# An antibody Fv against an actinomycete carrier domain

The target is a carrier domain-containing protein from Actinomycetes, and the sequence used here may be just one domain of it.

Target sequence: MDHDEALEKVKESILRVVPDADFTRLSPDEPLRETLDIDSMDFLGIVEVLIERTGLRIDEDDYPHLATLSSSADFLVTHGA

The starting binder is an antibody Fv: VH: QVQLQESGPGLVKPSETLSLTCTVSGFSSTSSGAHWVRQAPGKGLEWLGVIISRGVKYYNTPFTSRLTISVDTSKNQFSLKLSSVTAADTAVYYCARLRHGRQSHWGQGTLVTVSS VL: EIVLTQSPDFQSVTPKEKVTITCRASQSVLNFLHWYQQKPDQSPKLLIKHASQSMSGIPSRFSGSGSGTDFTLTINSLEAEDAATYYCQQSRLLDQTFGQGTKLEIK

Structure prediction before any mutation:
Amino acid sequence: MDHDEALEKVKESILRVVPDADFTRLSPDEPLRETLDIDSMDFLGIVEVLIERTGLRIDEDDYPHLATLSSSADFLVTHGA
Amino acid sequence: QVQLQESGPGLVKPSETLSLTCTVSGFSSTSSGAHWVRQAPGKGLEWLGVIISRGVKYYNTPFTSRLTISVDTSKNQFSLKLSSVTAADTAVYYCARLRHGRQSHWGQGTLVTVSS
Amino acid sequence: EIVLTQSPDFQSVTPKEKVTITCRASQSVLNFLHWYQQKPDQSPKLLIKHASQSMSGIPSRFSGSGSGTDFTLTINSLEAEDAATYYCQQSRLLDQTFGQGTKLEIK
């Protein structure tokens, strides 16, 4: 999957947990969780959706790579989602 | 209409294993996890842990050696096992779906008494 | 680990008075601080999320404020039905923590 497809999957996964997320005010390299008010419970929910949609193993050591939209998309591309 | 309901024995002997089940409806256990929280009589709320999809689990640090949280997706059920219980483990046990970007839902709770 | 310390532990209150409950976090939780109400023999009920956002159906006399480490739940003009125990909870870190609780009783 290419980076644009991966980015779309990340945004869709966030919207499934936080349906009022507004990506128009978020650049791809901004801190995702602080900017969108995503707490640890909602973040775990987003990880659950990403695992379901991609089949990837995502564990706690991977969470630093999910800090921004861009890094999350890169993570999906790199791991062959 | 998300619903969670705890079930299990109300009495457990010291040193034995406490086992509880949380039956859920209104969401799939394959797509969403559940949290466990307990409350000793007259005391505050204590978070125990969470299981998310694919069986990934996070336990509150004091419980890592005694606590097992699991899911049976075919029954849409989450389970909790707490080994080597003492009277200090007497509490109301809740399962919950904790989401603050969306609504959170709690079961009604079930009292477990640890007594000889 | 983030420790949440509430004040006071207990308060006996006359109806129609203003009540203020505080919660201090041992480190910043940003705005990821929530307030729960629990009546005897009931599950906790979420009143305020993200420091100040009231949940649907919560009476307007409940409000929350603060950020970082210092937070306040305010009940403006207490009613008898507000006798309960109130908990703050942080969700910034994966290890969820609750404050020790504040019990309100009616005089």

The site runs from helical Arg33 and Glu34, through a loop at Asp37, Ile38 and Asp39, into a helix bearing Ser40, Met41, Leu44 and Glu48. Glu60 and Tyr63 lie in another helical stretch. Binder residues always carry HC or LC for the heavy or light chain, and residues without a prefix are the target's. Numbering is sequential along each chain.

None of these binders has been made or assayed, so structures and outcomes alike are computed. Each step is compared with the baseline, the best design up to that point.

## The heavy-chain loops

The first step is HC R102Y in CDR-H3, and with this change the binder is predicted to bind better. HC Arg102 hydrogen-bonds to the Arg16 backbone and lies against Val17 and Pro19, whereas the tyrosine has no stable partner. The pose shifts, bringing HC Val50 onto Met41 and rearranging the CDR-H2 backbone bonds to Glu48. The benefit may come from that reseating. The change is kept.

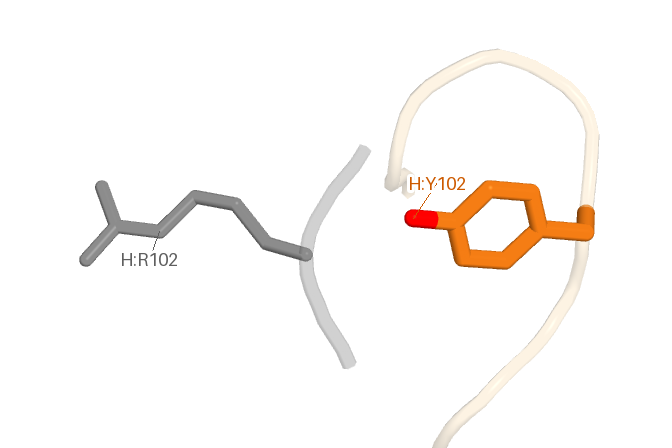
HC R102Y, with the old binder laid onto the new pose, the old side chain gray and the new one orange; target residues, blue in close-ups, are too distant to appear. Each close-up shows one of several predicted models, with close polar atoms joined by dashes; the description keeps to bonds found in a majority of the models.

With HC Y58K in CDR-H2, the modelled binder holds the target more firmly. Both side chains rest against Glu60, but lysine adds a salt bridge, the likely source of the gain. It joins the baseline.

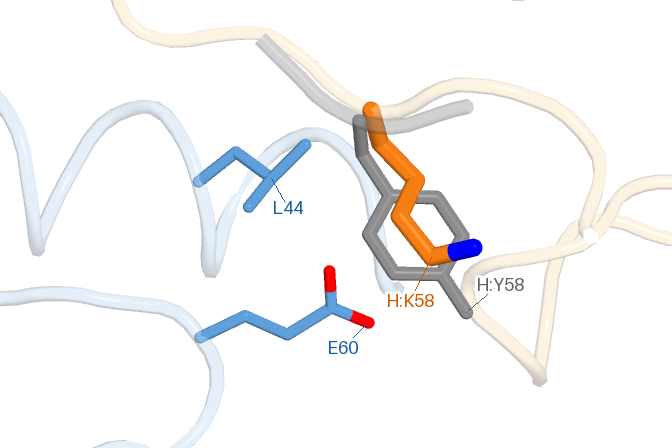
HC Y58K beside Leu44 and Glu60.

## Around Asp39, Ser40 and Met41

Judged against the baseline, a variant with HC R54N, HC V56M, LC S91H and LC L94N has a looser predicted hold. HC Asn54 gives up the arginine's salt bridge to Glu52, LC His91 trades a hydrogen bond with Asp39 for bonds to Arg33, and LC Asn94 loses the leucine's contact with Leu44 and Tyr63. HC Met56 adds contact with Gly45 as the pose shifts. Any of the losses could matter, and the set is dropped.

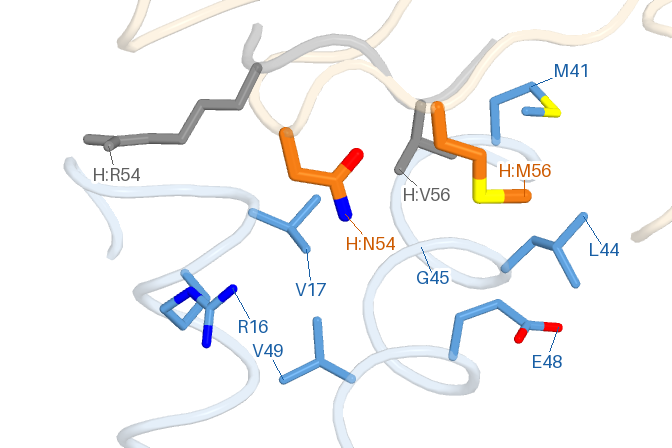
HC V56M and HC R54N near Leu44, Gly45 and Glu48, with the old binder laid onto the new pose.

If HC H35L, HC H100R and LC F32Y are made, the binder is expected to bind far worse. The original residues contact Met41, Asp42 and the Asp37–Asp39 loop, respectively. The variant cannot be placed reliably on the target, so there are no new contacts to explain the result. The baseline stands.

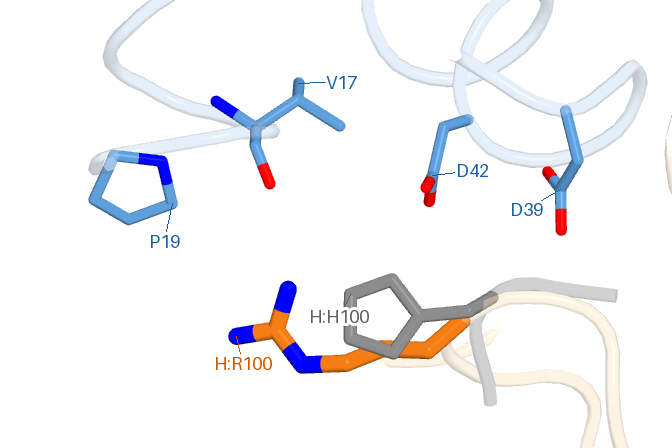
HC H100R near Asp39 and Asp42, with the variant laid onto the earlier pose.

With HC L98G, HC H100F, LC S91G and LC L94G, the predicted grip is far weaker, and again the pose is too uncertain to read. The glycines remove side chains that meet Met41, Asp39 and Leu44, and phenylalanine cannot reproduce the histidine's hydrogen bond to Asp42. Lost contacts and floppier loops are plausible causes. None of these changes is retained.

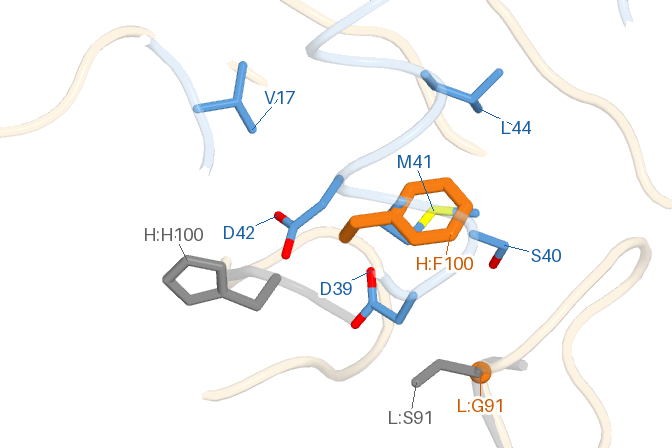
HC H100F and LC S91G near Asp39, Ser40, Met41 and Asp42, with the variant laid onto the earlier pose.

## The Glu60 and Tyr63 flank

The next step combines HC S53D, HC Y59L, HC L98T and LC L93M, and its computed hold is firmer than the baseline's. HC Leu59 lies against Glu60 and bonds to it through the backbone, where the tyrosine has no lasting contact. Nearby, HC Val56 reaches Val47 and the HC Lys57 backbone bonds to Tyr63.

These gains seem to outweigh several apparent costs. HC Asp53 replaces a hydrogen bond to Glu48 with a like charge, HC Thr98 only grazes Met41, and LC Met93 loses a backbone bond to Ser40. All four changes go forward, though none can be credited alone.

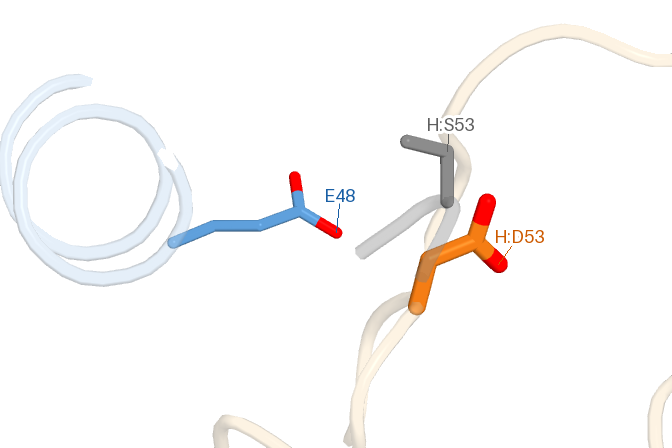
HC S53D beside Glu48.

Making HC K57T, HC K58F, HC R99H and LC M93D is predicted to leave binding far worse. The local contacts hardly explain it: HC Thr57 loses Glu60 but keeps its backbone bond to Tyr63, HC Phe58 gains packing, HC His99 loses only a glancing touch on Met41, and the LC Asp93 backbone bonds to Ser40. Removing three positive charges and adding a negative one may suit this acidic site poorly, and LC Ser91 also loses its bond to Asp39. The baseline is unchanged.

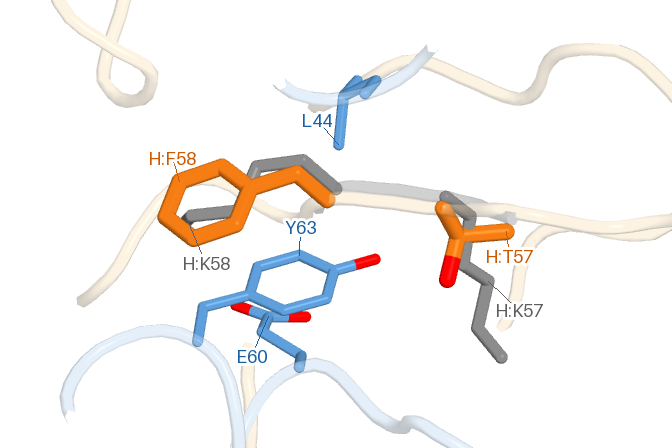
HC K58F and HC K57T with Leu44, Glu60 and Tyr63.

## The Asp37 loop and the CDR-H2 face

With LC L30R, LC N31R and LC M93D, the binder is predicted to hold on more firmly. Where LC Leu30 simply rests against Asp37 and LC Asn31 has no steady partner, both CDR-L1 arginines form salt bridges to Asp37. LC Arg30 also bonds to the Glu34 backbone, and LC Asp93 restores the backbone bond to Ser40. Alongside them, LC Arg92 pairs with Glu34 and LC Leu94 meets Leu44. Charge complementarity is a reasonable explanation, and all three changes enter the baseline.

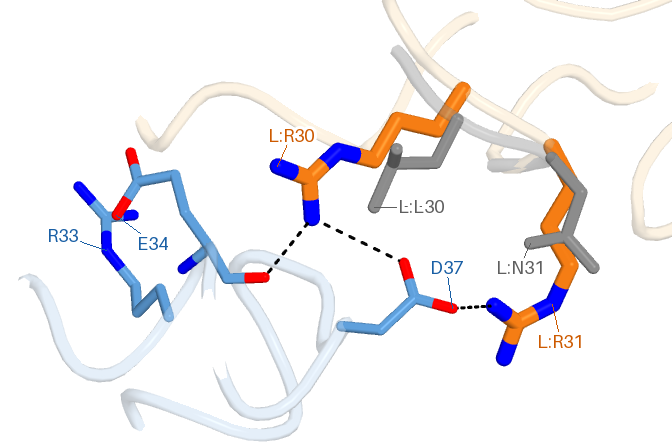
LC L30R and LC N31R with Arg33, Glu34 and Asp37.

Against that baseline, the combination of HC R54N, HC V56I, HC K58Y and HC L59Y has a looser modelled hold. HC Asn54 no longer reaches Glu52 and only brushes Glu48, while HC Ile56 exchanges Leu44 for Ile51. HC Tyr58 settles against Tyr63, but HC Tyr59 largely lets go of Glu60. Weaker engagement of the glutamates may be responsible, and the set is left behind.

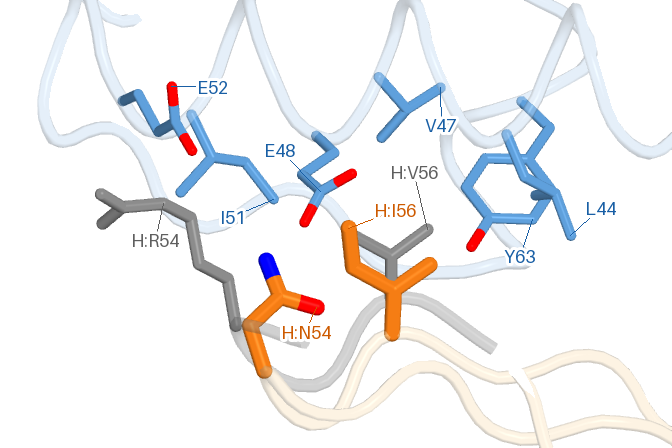
HC V56I and HC R54N with Leu44, Val47, Glu48, Ile51 and Glu52.

If HC L59Y is made alone, predicted binding is about the same. Tyrosine keeps the backbone bond to Glu60 without the leucine's packing, which suggests that this packing contributes little and that the preceding loss involves the other changes. HC Leu59 stays.

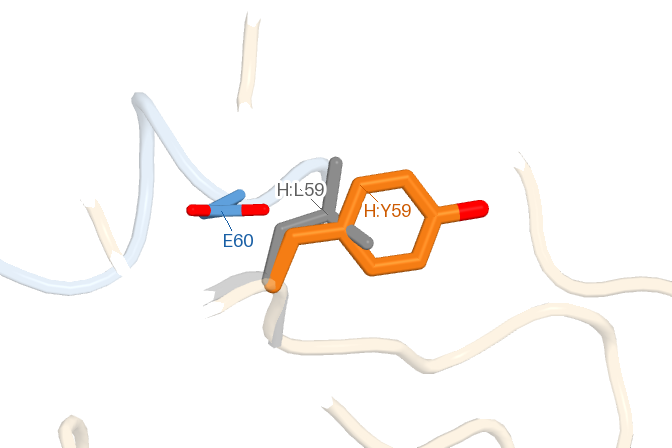
HC L59Y beside Glu60.

With HC K58R, HC R99Y and LC R30Y, the computed grip is less firm. HC Arg58 is as peripheral as the lysine, and HC Tyr99 loses a faint contact with Met41. LC Tyr30 still lies against Glu34 but lacks the bond to its backbone and the salt bridge to Asp37. That is the most visible cost, although LC Leu94 also leaves Leu44. The variant is set aside.

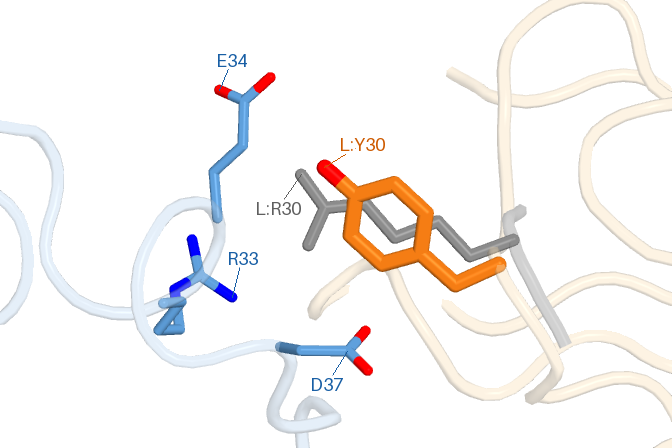
LC R30Y with Arg33, Glu34 and Asp37.

Relative to the baseline, the variant carrying LC R30E, LC F32L and LC D93T has a far looser predicted hold. LC Glu30 puts a negative charge beside Asp37, LC Leu32 covers only Asp39 of the three loop residues, and LC Thr93 loses the backbone bond to Ser40. The links from LC Arg31 to Asp37 and LC Ser91 to Asp39 go too. Repulsion and thinner packing probably combine here, and nothing is kept.

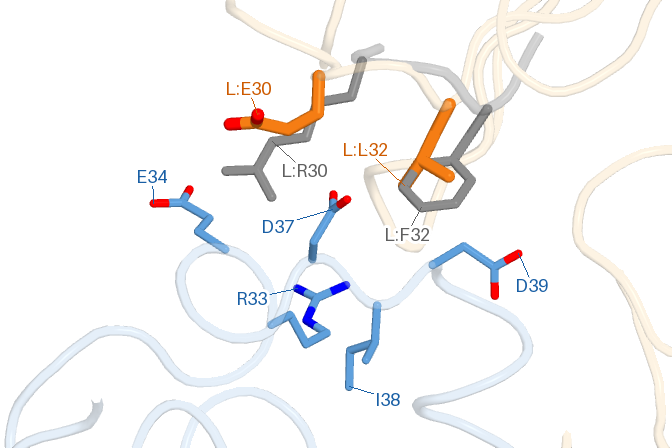
LC F32L and LC R30E with Glu34, Asp37, Ile38 and Asp39.

## The Met41 helix and its approaches

If HC V50D, HC R54D and HC R99W are introduced, binding is expected to be far worse. No trustworthy pose emerges, so only the old contacts offer clues. One aspartate replaces a valine lying on Met41, another replaces an arginine beside Glu48 and Glu52, and tryptophan adds bulk where HC Arg99 skims Met41. Burying a charge and crowding acids together could both be costly. The baseline remains.

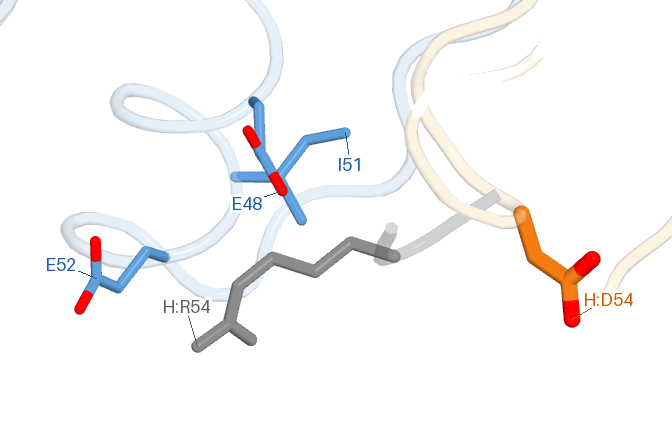
HC R54D near Glu48, Ile51 and Glu52, with the variant laid onto the earlier pose.

With HC I52F, HC D53S, HC R99Y and LC S91A, the modelled binder holds far less firmly. HC Phe52 keeps the isoleucine's partners, Leu44 and Glu48, and HC Ser53 even gains a hydrogen bond to Glu48. LC Ala91 preserves the backbone bonds to Ser40 but has no hydroxyl for Asp39. That missing bond is one suspect, along with the bulk of HC Phe52 and the lost charge at HC Tyr99, which no longer touches Met41. The set is discarded.

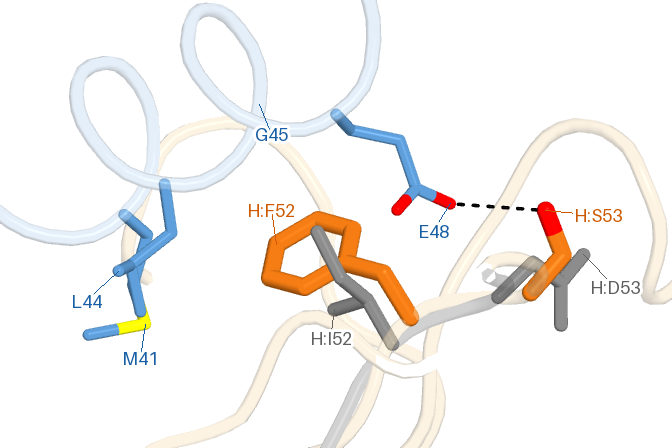
HC I52F and HC D53S with Met41, Leu44, Gly45 and Glu48.

Judged against the baseline, HC H35L, HC H100W and LC F32W together give a predicted hold that is about equal. HC Leu35 loses contact with Met41, HC Trp100 grazes that residue as the histidine does, and LC Trp32 covers the same loop as the phenylalanine. HC H35L, part of an earlier large loss, is thus tolerated in this setting. The changes are not adopted.

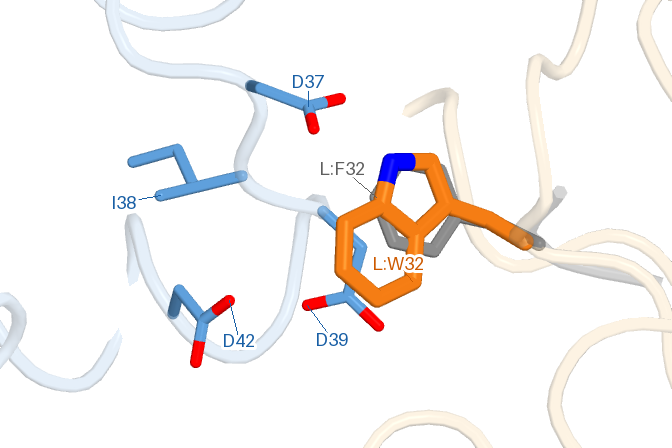
LC F32W with Asp37, Ile38, Asp39 and Asp42.

If LC R92Y is made in CDR-L3, the binder is predicted to bind about equally well. The salt bridge to Glu34 gives way to a hydrogen bond and packing there, plus backbone bonds to Arg33 and Ser40. This looks like an even trade, and LC Arg92 remains.

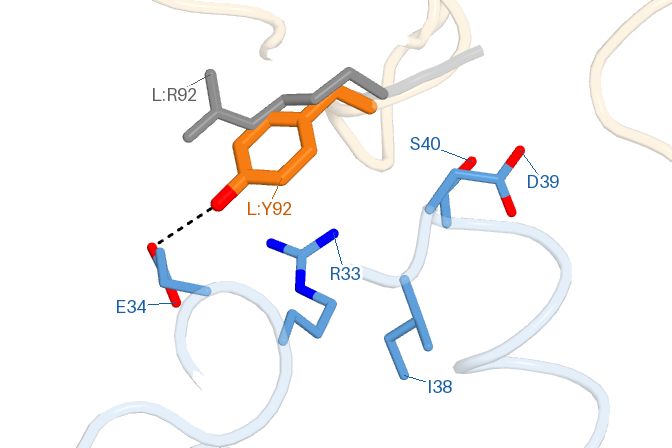
LC R92Y with Arg33, Glu34 and Ser40.

With LC D93S, the computed grip is about as firm as before. Both residues bond to Ser40 through their backbone, which probably explains the indifference. LC Arg92 swaps its salt bridge for bonds to the target's backbone, and LC Leu94 slips off Leu44. The baseline keeps LC Asp93.

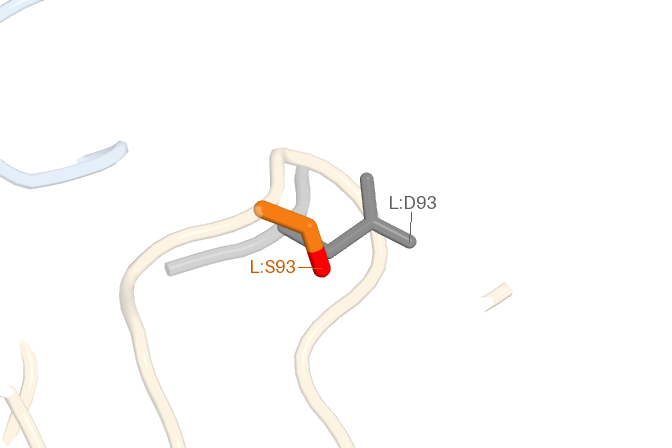
LC D93S, with no target residue near enough to be drawn.

Compared with the baseline, the HC G101Y variant has a looser predicted hold. The CDR-H3 glycine only skirts Asp39 and Met41, while tyrosine sits against Met41, so the contacts do not explain the loss. The loop may need glycine's small size or backbone freedom, and HC Gly101 stays.

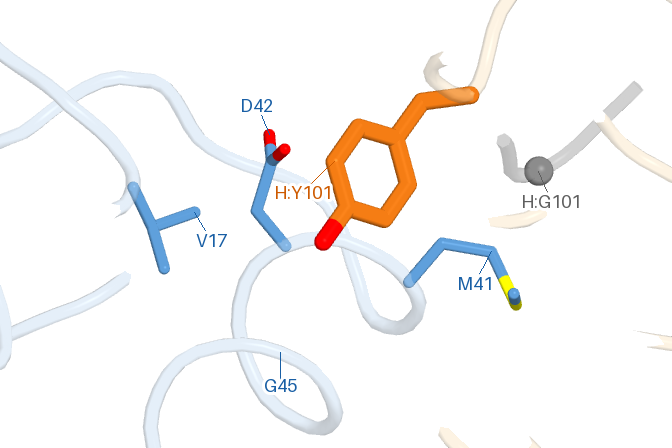
HC G101Y near Val17, Met41, Asp42 and Gly45, with the old binder laid onto the new pose.

## The whole interface

The best design overall carries HC S53D, HC Y58K, HC Y59L, HC L98T, HC R102Y, LC L30R, LC N31R and LC L93D. Its interface is confidently modelled, and it is predicted to bind far better than the start.

Final sequence: VH: QVQLQESGPGLVKPSETLSLTCTVSGFSSTSSGAHWVRQAPGKGLEWLGVIIDRGVKKLNTPFTSRLTISVDTSKNQFSLKLSSVTAADTAVYYCARTRHGYQSHWGQGTLVTVSS VL: EIVLTQSPDFQSVTPKEKVTITCRASQSVRRFLHWYQQKPDQSPKLLIKHASQSMSGIPSRFSGSGSGTDFTLTINSLEAEDAATYYCQQSRDLDQTFGQGTKLEIK

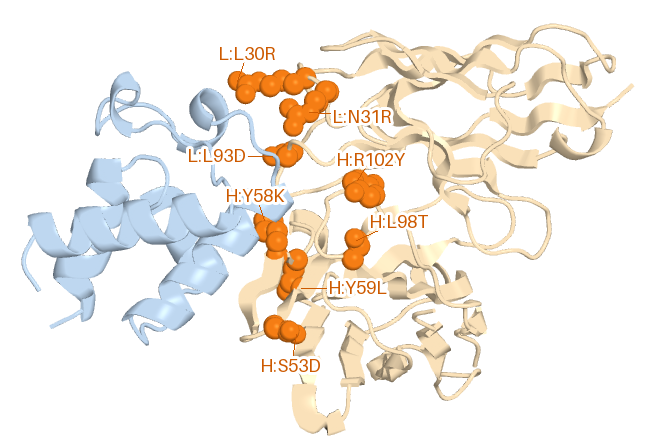
The final complex, with the target pale blue, the binder pale orange and side chains that differ from the start as orange spheres.

The predictions favor a hydrophobic center flanked by positive charge. In the center, HC Val50, HC Ile52, HC Val56 and LC Leu94 supply aliphatic side chains for Met41, Leu44 and Val47. On one flank, LC Arg30 and LC Arg31 meet Asp37. On the other, HC Arg54 lies by Glu48 and Glu52, and HC Lys57 by Glu60. HC Lys58 is favored over tyrosine as a single change, although its salt bridge does not persist in the final design.

At the Asp37–Asp39 loop, the models favor a broad aromatic face such as LC Phe32, and the small hydroxyl side chain of LC Ser91, which bonds to Asp39 while its backbone holds Ser40. There is some latitude at HC Leu59, LC Arg92 and LC Asp93.

The predictions argue against acids in place of LC Arg30, HC Val50 or HC Arg54, and against replacing LC Ser91 or HC Arg99, though all of that evidence comes from grouped changes. They also discourage adding bulk merely to gain contact: tyrosine in place of HC Gly101 makes closer contact with Met41, yet is predicted to bind less well.